Mutations in a minibinder designed against DinB

The target is the damage-inducible protein DinB from Bacillaceae.

Target sequence: MSMLRDQYELVKQTRERLFEFCEGLDSSHYIQELEAFGWGSIRNLHVHVAMCYQAWLKRFGLKQEHVNIEDGQIKNVEEMRYLFEKVDQLVLQFLTKYEDVPNSLLKGKVSWQEEEEELSVLWLLTHTMTHEFHHKGQIVSIARHLGYTPPDTDLIIPADTEPLTAQ

Starting binder sequence: MRELTEDEEEILRLFAEHYGDPAEAFEYAAERFKPTNAIDLLLLLEAFAAYYGGDEESARRYLARLLER

Predicted starting complex, target first:
Amino acid sequence: MSMLRDQYELVKQTRERLFEFCEGLDSSHYIQELEAFGWGSIRNLHVHVAMCYQAWLKRFGLKQEHVNIEDGQIKNVEEMRYLFEKVDQLVLQFLTKYEDVPNSLLKGKVSWQEEEEELSVLWLLTHTMTHEFHHKGQIVSIARHLGYTPPDTDLIIPADTEPLTAQ
Amino acid sequence: MRELTEDEEEILRLFAEHYGDPAEAFEYAAERFKPTNAIDLLLLLEAFAAYYGGDEESARRYLARLLER
């Protein structure tokens, strides 16, 4: 069992807590666009997270075309959960191919420059997870702005928990 | 507010200095602490999320957990 696979399983657990929190919001607040936030709404940020996984792991990493989803195509948390089931399938496909070679370099084109990049398997997974957690923070900030008190969404619990990673 | 350790201050400073480039901020933090297992990396990710969500107290709790391991 690889550390990368264990890392993603933990990420999924924290994502589930955020989904549960979002299900408790007024449904209009999940999609409410706010001028103070660059991405507009909680729903828009969730779509953006999913599309980041698609761009880096599917297009760049697996050399497969992906379909962009417009923010408005996802209307609620239930539909967002379905979108993230597809993200999970993608991440598992990527891990199945590459989890044993984290330092392997993959070469591909990125959308903001002409030169190709060489990026490691480890970088691609770390970057997509970091991107998700950055936007998790923004989602929580929007919810606070809308008047909610976000619950503690962390799943990692205190000192006596054994590490999830086995060799 | 609790007094920060030197290591917590360094990580929080990295997040603040690179606020406009979160991927870079996280890369510097990970380079500094070199997490070696899934739990340590998750703790750093949760501190990162808490910081960018405006919850510095939770960010400190995650960092304290990470640095004690």
């Amino acid at each position: 069992m690889s550390m990368l696979r264990d890392q993603y399983e933990l990420v999924k657990q924290t994502r589930e807590r955020l989904f549960e929190f979002c299900e408790g919001l007024d449904s209009s607040h999940y999609i409410q666009e706010l001028e103070a936030f660059g991405w507009g709404s909680i729903r828009n940020l969730h779509v953006h997270v999913a599309m980041c996984y698609q761009a880096w792991l599917k297009r760049f990493g697996l050399k497969q075309e992906h379909v962009n989803i417009e923010d408005g195509q996802i209307k609620n948390v239930e539909e967002m959960r379905y979108l993230f089931e597809k993200v999970d399938q993608l991440v598992l496909q990527f891990l199945t191919k590459y989890e044993d070679v984290p330092n392997s370099l993959l070469k591909g084109k990125v959308s903001w420059q002409e030169e190709e990049e060489e990026l490691s398997v480890l970088w691609l997974l770390t970057h997509t997870m970091t991107h998700e957690f950055h936007h998790k923070g923004q989602i929580v900030s929007i919810a606070r702005h809308l008047g909610y008190t976000p619950p503690d969404t962390d799943l990692i619990i205190p000192a006596d928990t054994e590490p999830l990673t086995a060799q | 507010m609790r007094e920060l350790t030197e290591d917590e201050e360094e990580i929080l400073r990295l997040f603040a200095e690179h606020y406009g480039d979160p991927a870079e901020a996280f890369e510097y933090a990970a380079e500094r602490f070199k997490p070696t297992n899934a739990i340590d990396l998750l703790l750093l990710l949760e501190a990162f999320a808490a910081y960018y969500g405006g919850d510095e107290e939770s960010a400190r709790r995650y960092l304290a957990r990470l640095l004690e391991r």

None of these binders has been made or tested, and every structure and effect on binding described here is a prediction.

The first mutant, F26Y+E46Q+L67I, has lower predicted affinity than the starting design, which remains the template. In that template, binder Phe26 in helix 2 rests on target Thr130, while Glu46 in helix 3 lies against target Phe133 and forms a salt bridge with Lys136. Binder Leu67 makes no steady contact. Glutamine removes the charge needed for the salt bridge, a plausible cost, but the mutant has no reliable pose and the three effects cannot be separated.

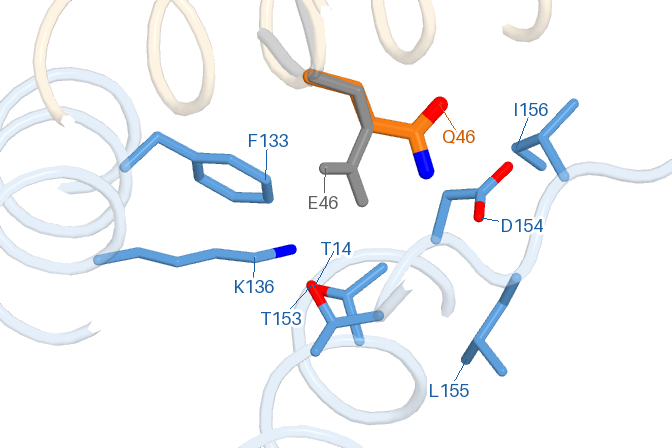
E46Q overlaid on the template's pose near target Phe133 and Lys136, with the old side chain gray, the new one orange and target residues blue. These views use one predicted model apiece and draw its polar contacts as dashes; the text counts only contacts that most of the models share.

With L41A, predicted binding is much weaker. Binder Leu41, in helix 3, lies against target Gln7. Alanine probably cannot fill the same space, and it may also support the binder's own fold less well. The model finds no dependable placement for this mutant.

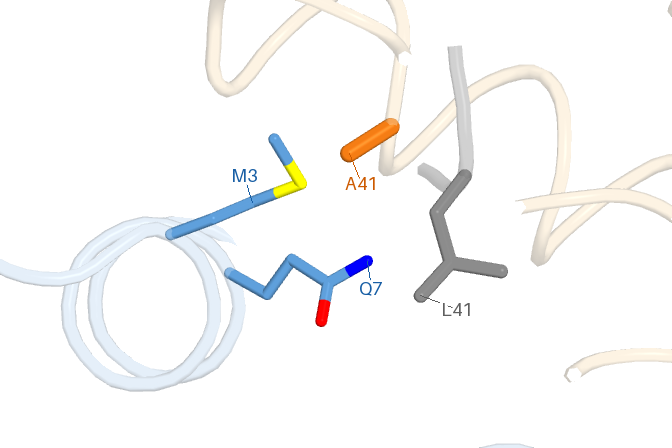
L41A with target Met3 and Gln7.

P22D leaves predicted affinity about the same. Binder Pro22, in helix 2, sits against target His134. Aspartate keeps that contact, adds a hydrogen bond to the histidine and reaches target Thr130, while binder Ala23 meets target Trp123 and His127. The cost of stripping water from a carboxylate may offset these additions. The template keeps its proline.

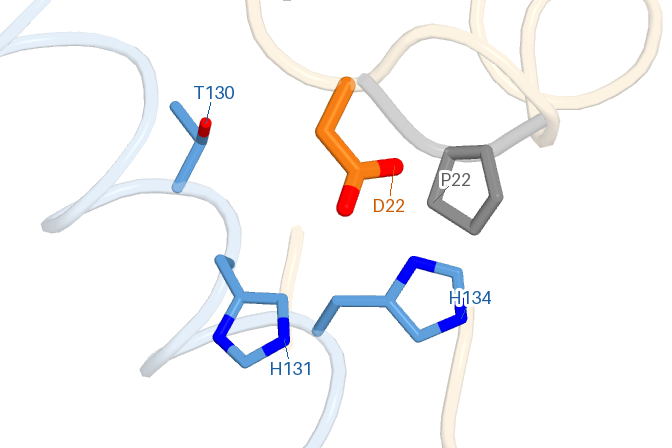
P22D with target Thr130, His131 and His134.

G54D lowers predicted affinity sharply. Binder Gly54 lies in the loop after helix 3 and has no steady contact with the target, so lost contacts do not explain the result. Glycine allows backbone angles that other residues resist, and the loop may need them, although the mutant's pose is too uncertain to confirm this.

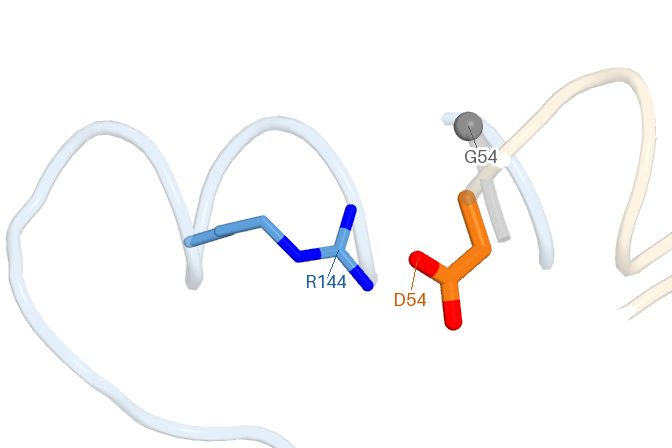
G54D overlaid on the template's pose, with target Arg144.

Predicted binding is also far weaker for A38L. Binder Ala38, near the start of helix 3, fits against target Asp6 and Gln7. No convincing pose emerges with leucine, whose larger, branched side chain may crowd a place where the two helices approach closely.

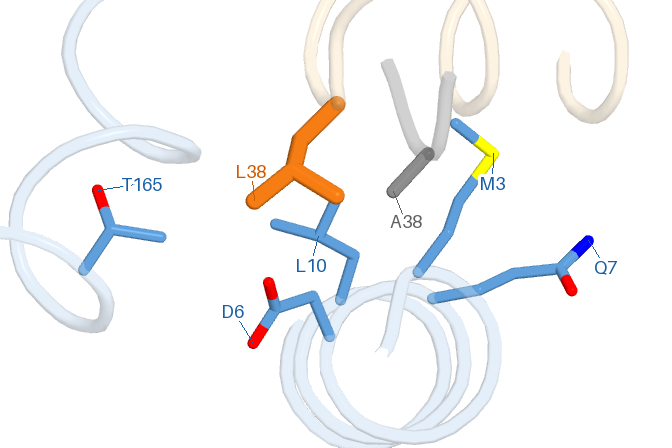
A38L with target Met3, Asp6, Gln7 and Leu10.

The mutant T36F+A49F+Y52N shows a large fall in predicted affinity. In the template, binder Thr36 grazes target Met3 from a loop, and Ala49 and Tyr52 in helix 3 lie against target Phe133 and His134, respectively. The mutations add two bulky rings and remove another. With no trustworthy pose, this mutant alone cannot show which change matters.

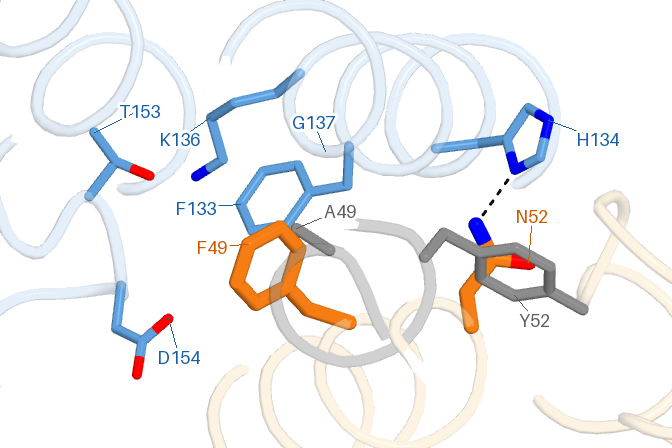
A49F and Y52N with target Phe133, His134, Lys136 and Gly137.

For E46D+Y52Q+G53D, predicted binding is much weaker, and the position of the binder is unresolved. Aspartate keeps the charge of binder Glu46 but has less reach toward target Lys136. Glutamine replaces the ring that lies on target His134, and a charged side chain appears at binder Gly53, whose backbone hydrogen-bonds to target Arg144 in the template. Any of these could contribute.

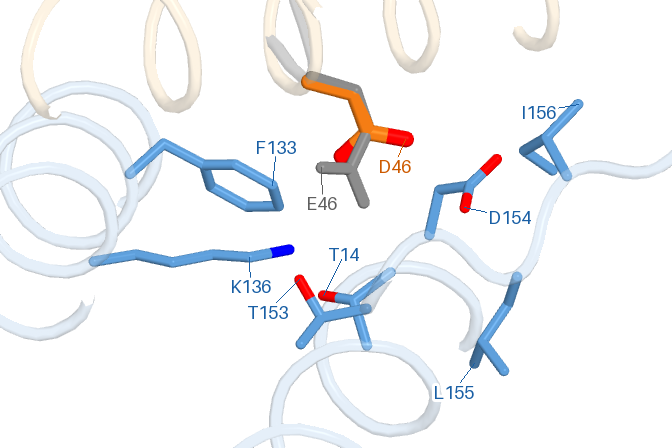
E46D overlaid on the template's pose, with target Phe133 and Lys136.

P22Y gives lower predicted affinity. The compact ring of binder Pro22 against target His134 becomes a large aromatic group, and the model cannot settle on a pose. Since aspartate is tolerated here, the difficulty is more likely the bulk of tyrosine than the loss of proline.

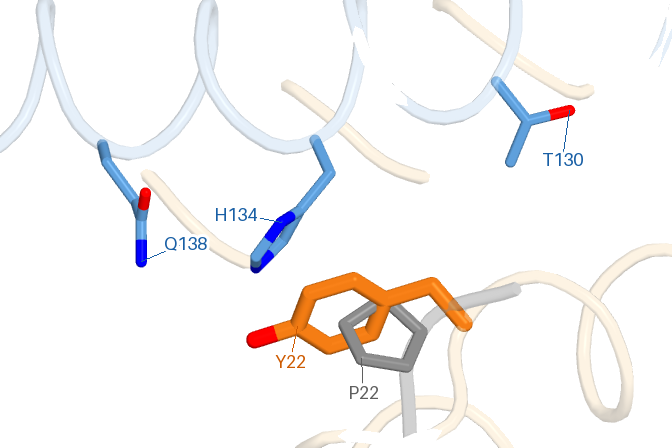
P22Y overlaid on the template's pose, with target Thr130, His134 and Gln138.

On its own, A49F makes predicted binding far weaker. The methyl group of binder Ala49 meets target Phe133, and there is probably no room for a second ring, though the mutant yields no reliable pose. This mutation could be enough to account for the loss in the earlier triple mutant that contains it.

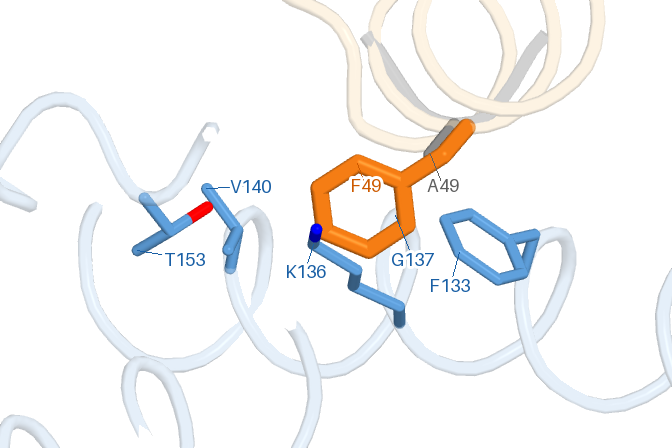
A49F overlaid on the template's pose, with target Phe133, Lys136 and Gly137.

E27M+T36N+A38P raises predicted affinity and becomes the template. In helix 2, binder Glu27 only brushes target Trp123, whereas the nonpolar Met27 settles against target Thr126. Binder Pro38 keeps the alanine's contacts with target Asp6 and Gln7 and adds Met3. Proline is compact and often suits the first turn of a helix. Binder Asn36, like the threonine before it, scarcely reaches target Met3. The added packing may explain the gain, but no single mutation can be credited.

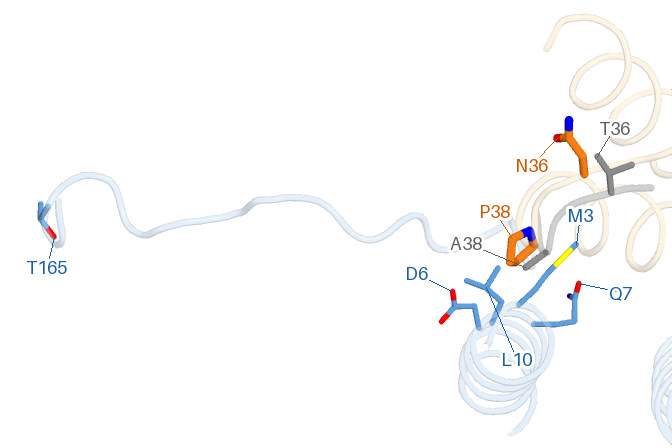
A38P and T36N with target Met3, Asp6, Gln7 and Leu10.

With N36K, predicted affinity is much higher, and this mutant is the new template. Both side chains make only glancing contact with target Met3 from the binder's loop, so the contacts do not explain the gain. An effect on the loop's shape, or on the charge of this acidic binder, is possible.

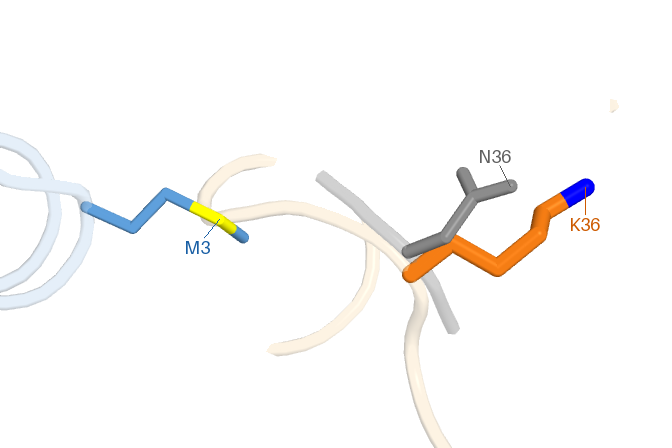
N36K with target Met3.

P38N weakens predicted binding greatly. In the current template, binder Pro38 touches target Met3, Asp6 and Gln7, and its backbone hydrogen-bonds to Gln7. Asparagine reaches target Leu10 but loses Met3 and the hydrogen bond. The pose shifts, and binder Leu42 comes away from Leu10. Together with the leucine mutant, this suggests that position 38 needs a compact, nonpolar residue.

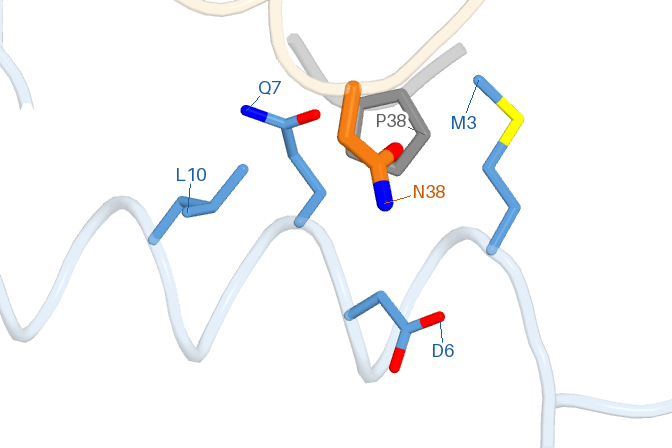
P38N with target Met3, Asp6, Gln7 and Leu10.

Predicted binding is stronger with Y52S, which is carried into the template. Binder Tyr52 simply lies against target His134, whereas serine both touches it and forms a hydrogen bond. Binder Tyr19 also gains packing and a hydrogen bond with His134, and Ile39 meets target Leu10, although Phe48 loses target Phe133. The smaller side chain seems to let polar partners gather around the histidine. Asparagine and glutamine appear here only alongside other mutations, so their own effects are unknown.

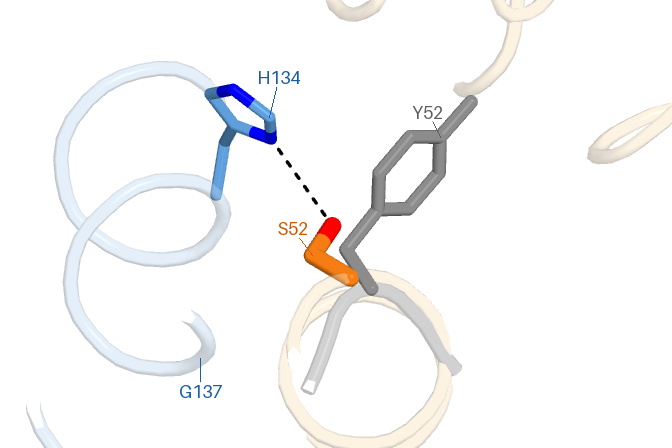
Y52S with target His134 and Gly137.

L42M+L45M+F48E has far lower predicted affinity. All three positions lie on the binding face of helix 3. Binder Leu42 contacts target Leu10, Thr14 and Phe133, Leu45 contacts Phe133, and Phe48 covers Thr130 and His134. Methionine is more flexible than leucine, and glutamate puts a charge in place of a nonpolar ring. Either kind of change could disturb this patch, and no credible pose is available to distinguish them.

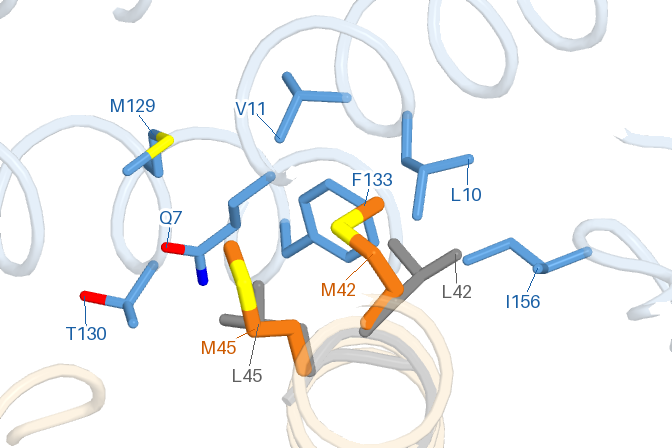
L42M and L45M with target Leu10, Thr130 and Phe133.

E46N brings a steep drop in predicted affinity. The shorter, neutral asparagine barely reaches target Phe133 and Lys136, and the salt bridge with the lysine is gone. Binder Leu42 also loses target Thr14, and the salt bridge between binder Arg61 and target Asp152 disappears. Glutamate probably serves through both its length and its charge, in keeping with the earlier mutants containing glutamine or aspartate here.

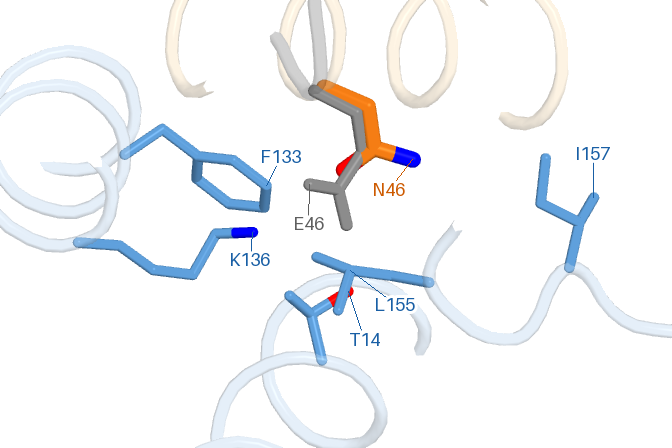
E46N with target Thr14, Phe133 and Lys136.

Predicted binding is weaker for F26W. Tryptophan keeps binder Phe26's contact with target Thr130 and extends to Thr126, and other packing appears, including binder Met27 against target Trp123. However, the hydrogen bonds from binder Tyr19 to target His134 and from binder Pro38 to target Gln7 are lost, as is binder Phe48's contact with Thr130. The larger ring appears to gain local contact at the expense of the fit elsewhere.

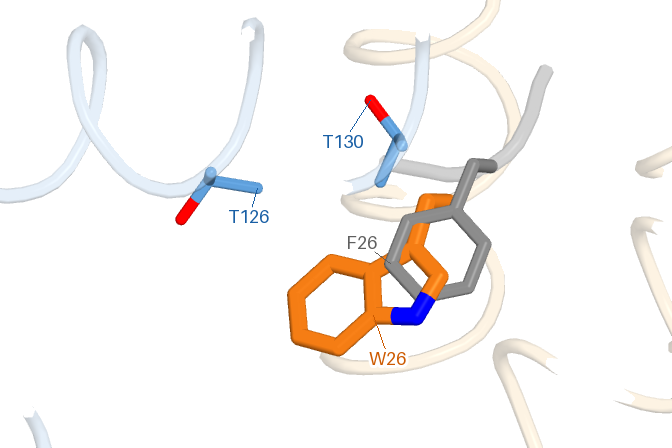
F26W with target Thr126 and Thr130.

K36N+E46N+A49G makes predicted binding much weaker. Binder Asn46 now lies against target Asp154 and hydrogen-bonds to the backbone of Ile156, with no salt bridge to Lys136. Glycine gives up binder Ala49's packing on target Phe133 and Lys136, while position 36 still just skims target Met3. The hydrogen bonds of binder Tyr19 and Pro38 are lost too. Asparagine is already predicted to be much less favorable at both 36 and 46, so the glycine's share is unclear.

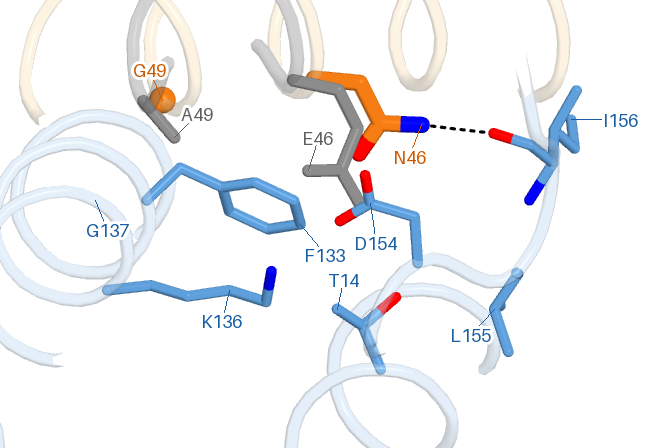
E46N and A49G with target Phe133, Lys136, Asp154 and Ile156.

With G53A, predicted affinity is far lower. In the current template, binder Gly53 at the end of helix 3 lightly touches target Gly137, Gln138, Ser141 and Arg144. The added methyl group presses on target Gly137 and Val140, while binder Arg61 loses its salt bridge to target Asp152 and Arg65 leaves target Ile156. Even this small addition may hold helix 4 away from the target.

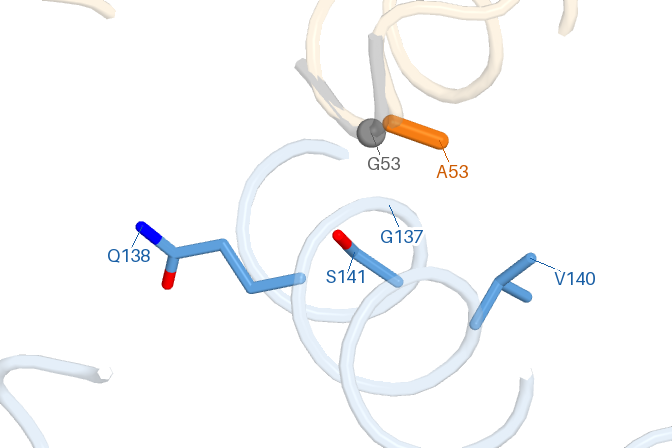
G53A with target Gly137, Gln138, Val140 and Ser141.

The best design overall is the last template, E27M+T36K+A38P+Y52S relative to the start. Its predicted affinity is far higher than that of the starting design, and its interface is modelled with confidence.

Final binder sequence: MRELTEDEEEILRLFAEHYGDPAEAFMYAAERFKPKNPIDLLLLLEAFAAYSGGDEESARRYLARLLER

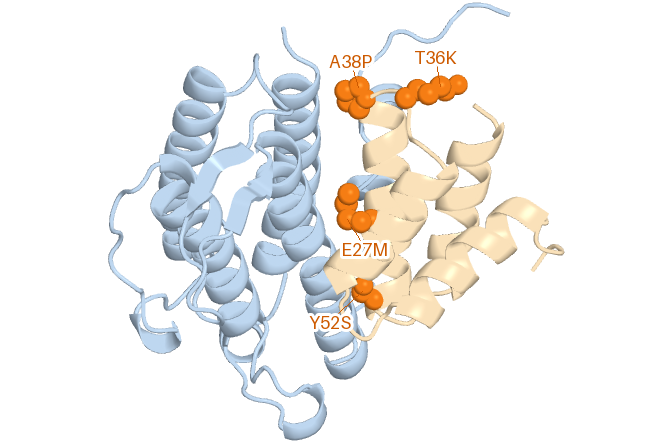
The final complex, with the target pale blue, the binder pale orange and the side chains that differ from the start as orange spheres.

The predictions favor a binder whose helix 3 presents a nonpolar face to target Gln7, Leu10, Thr130 and Phe133, using Leu41, Leu42, Leu45 and Phe48, with Phe26 and Met27 from helix 2 covering target Thr130 and Thr126. Of these, only positions 26 and 41 are varied singly. Close approaches favor compact binder residues: proline at 38, alanine at 49, glycine at 53, and proline or aspartate at 22. Binder Lys36 and Gly54 are also preferred, for reasons the contacts do not reveal.

Among polar contacts, the predictions favor a long, acidic side chain at binder position 46 for target Lys136, and Ser52 with Tyr19 for hydrogen bonds to target His134. The final model also pairs binder Asp55 with target Arg144 and binder Arg61 with target Asp152. The changes to avoid are added bulk at binder positions 22, 26, 49 and 53, leucine or asparagine at 38, trimming Leu41, and replacing Glu46 with a shorter, neutral residue. A new local contact is no assurance of stronger predicted binding when it comes with losses elsewhere.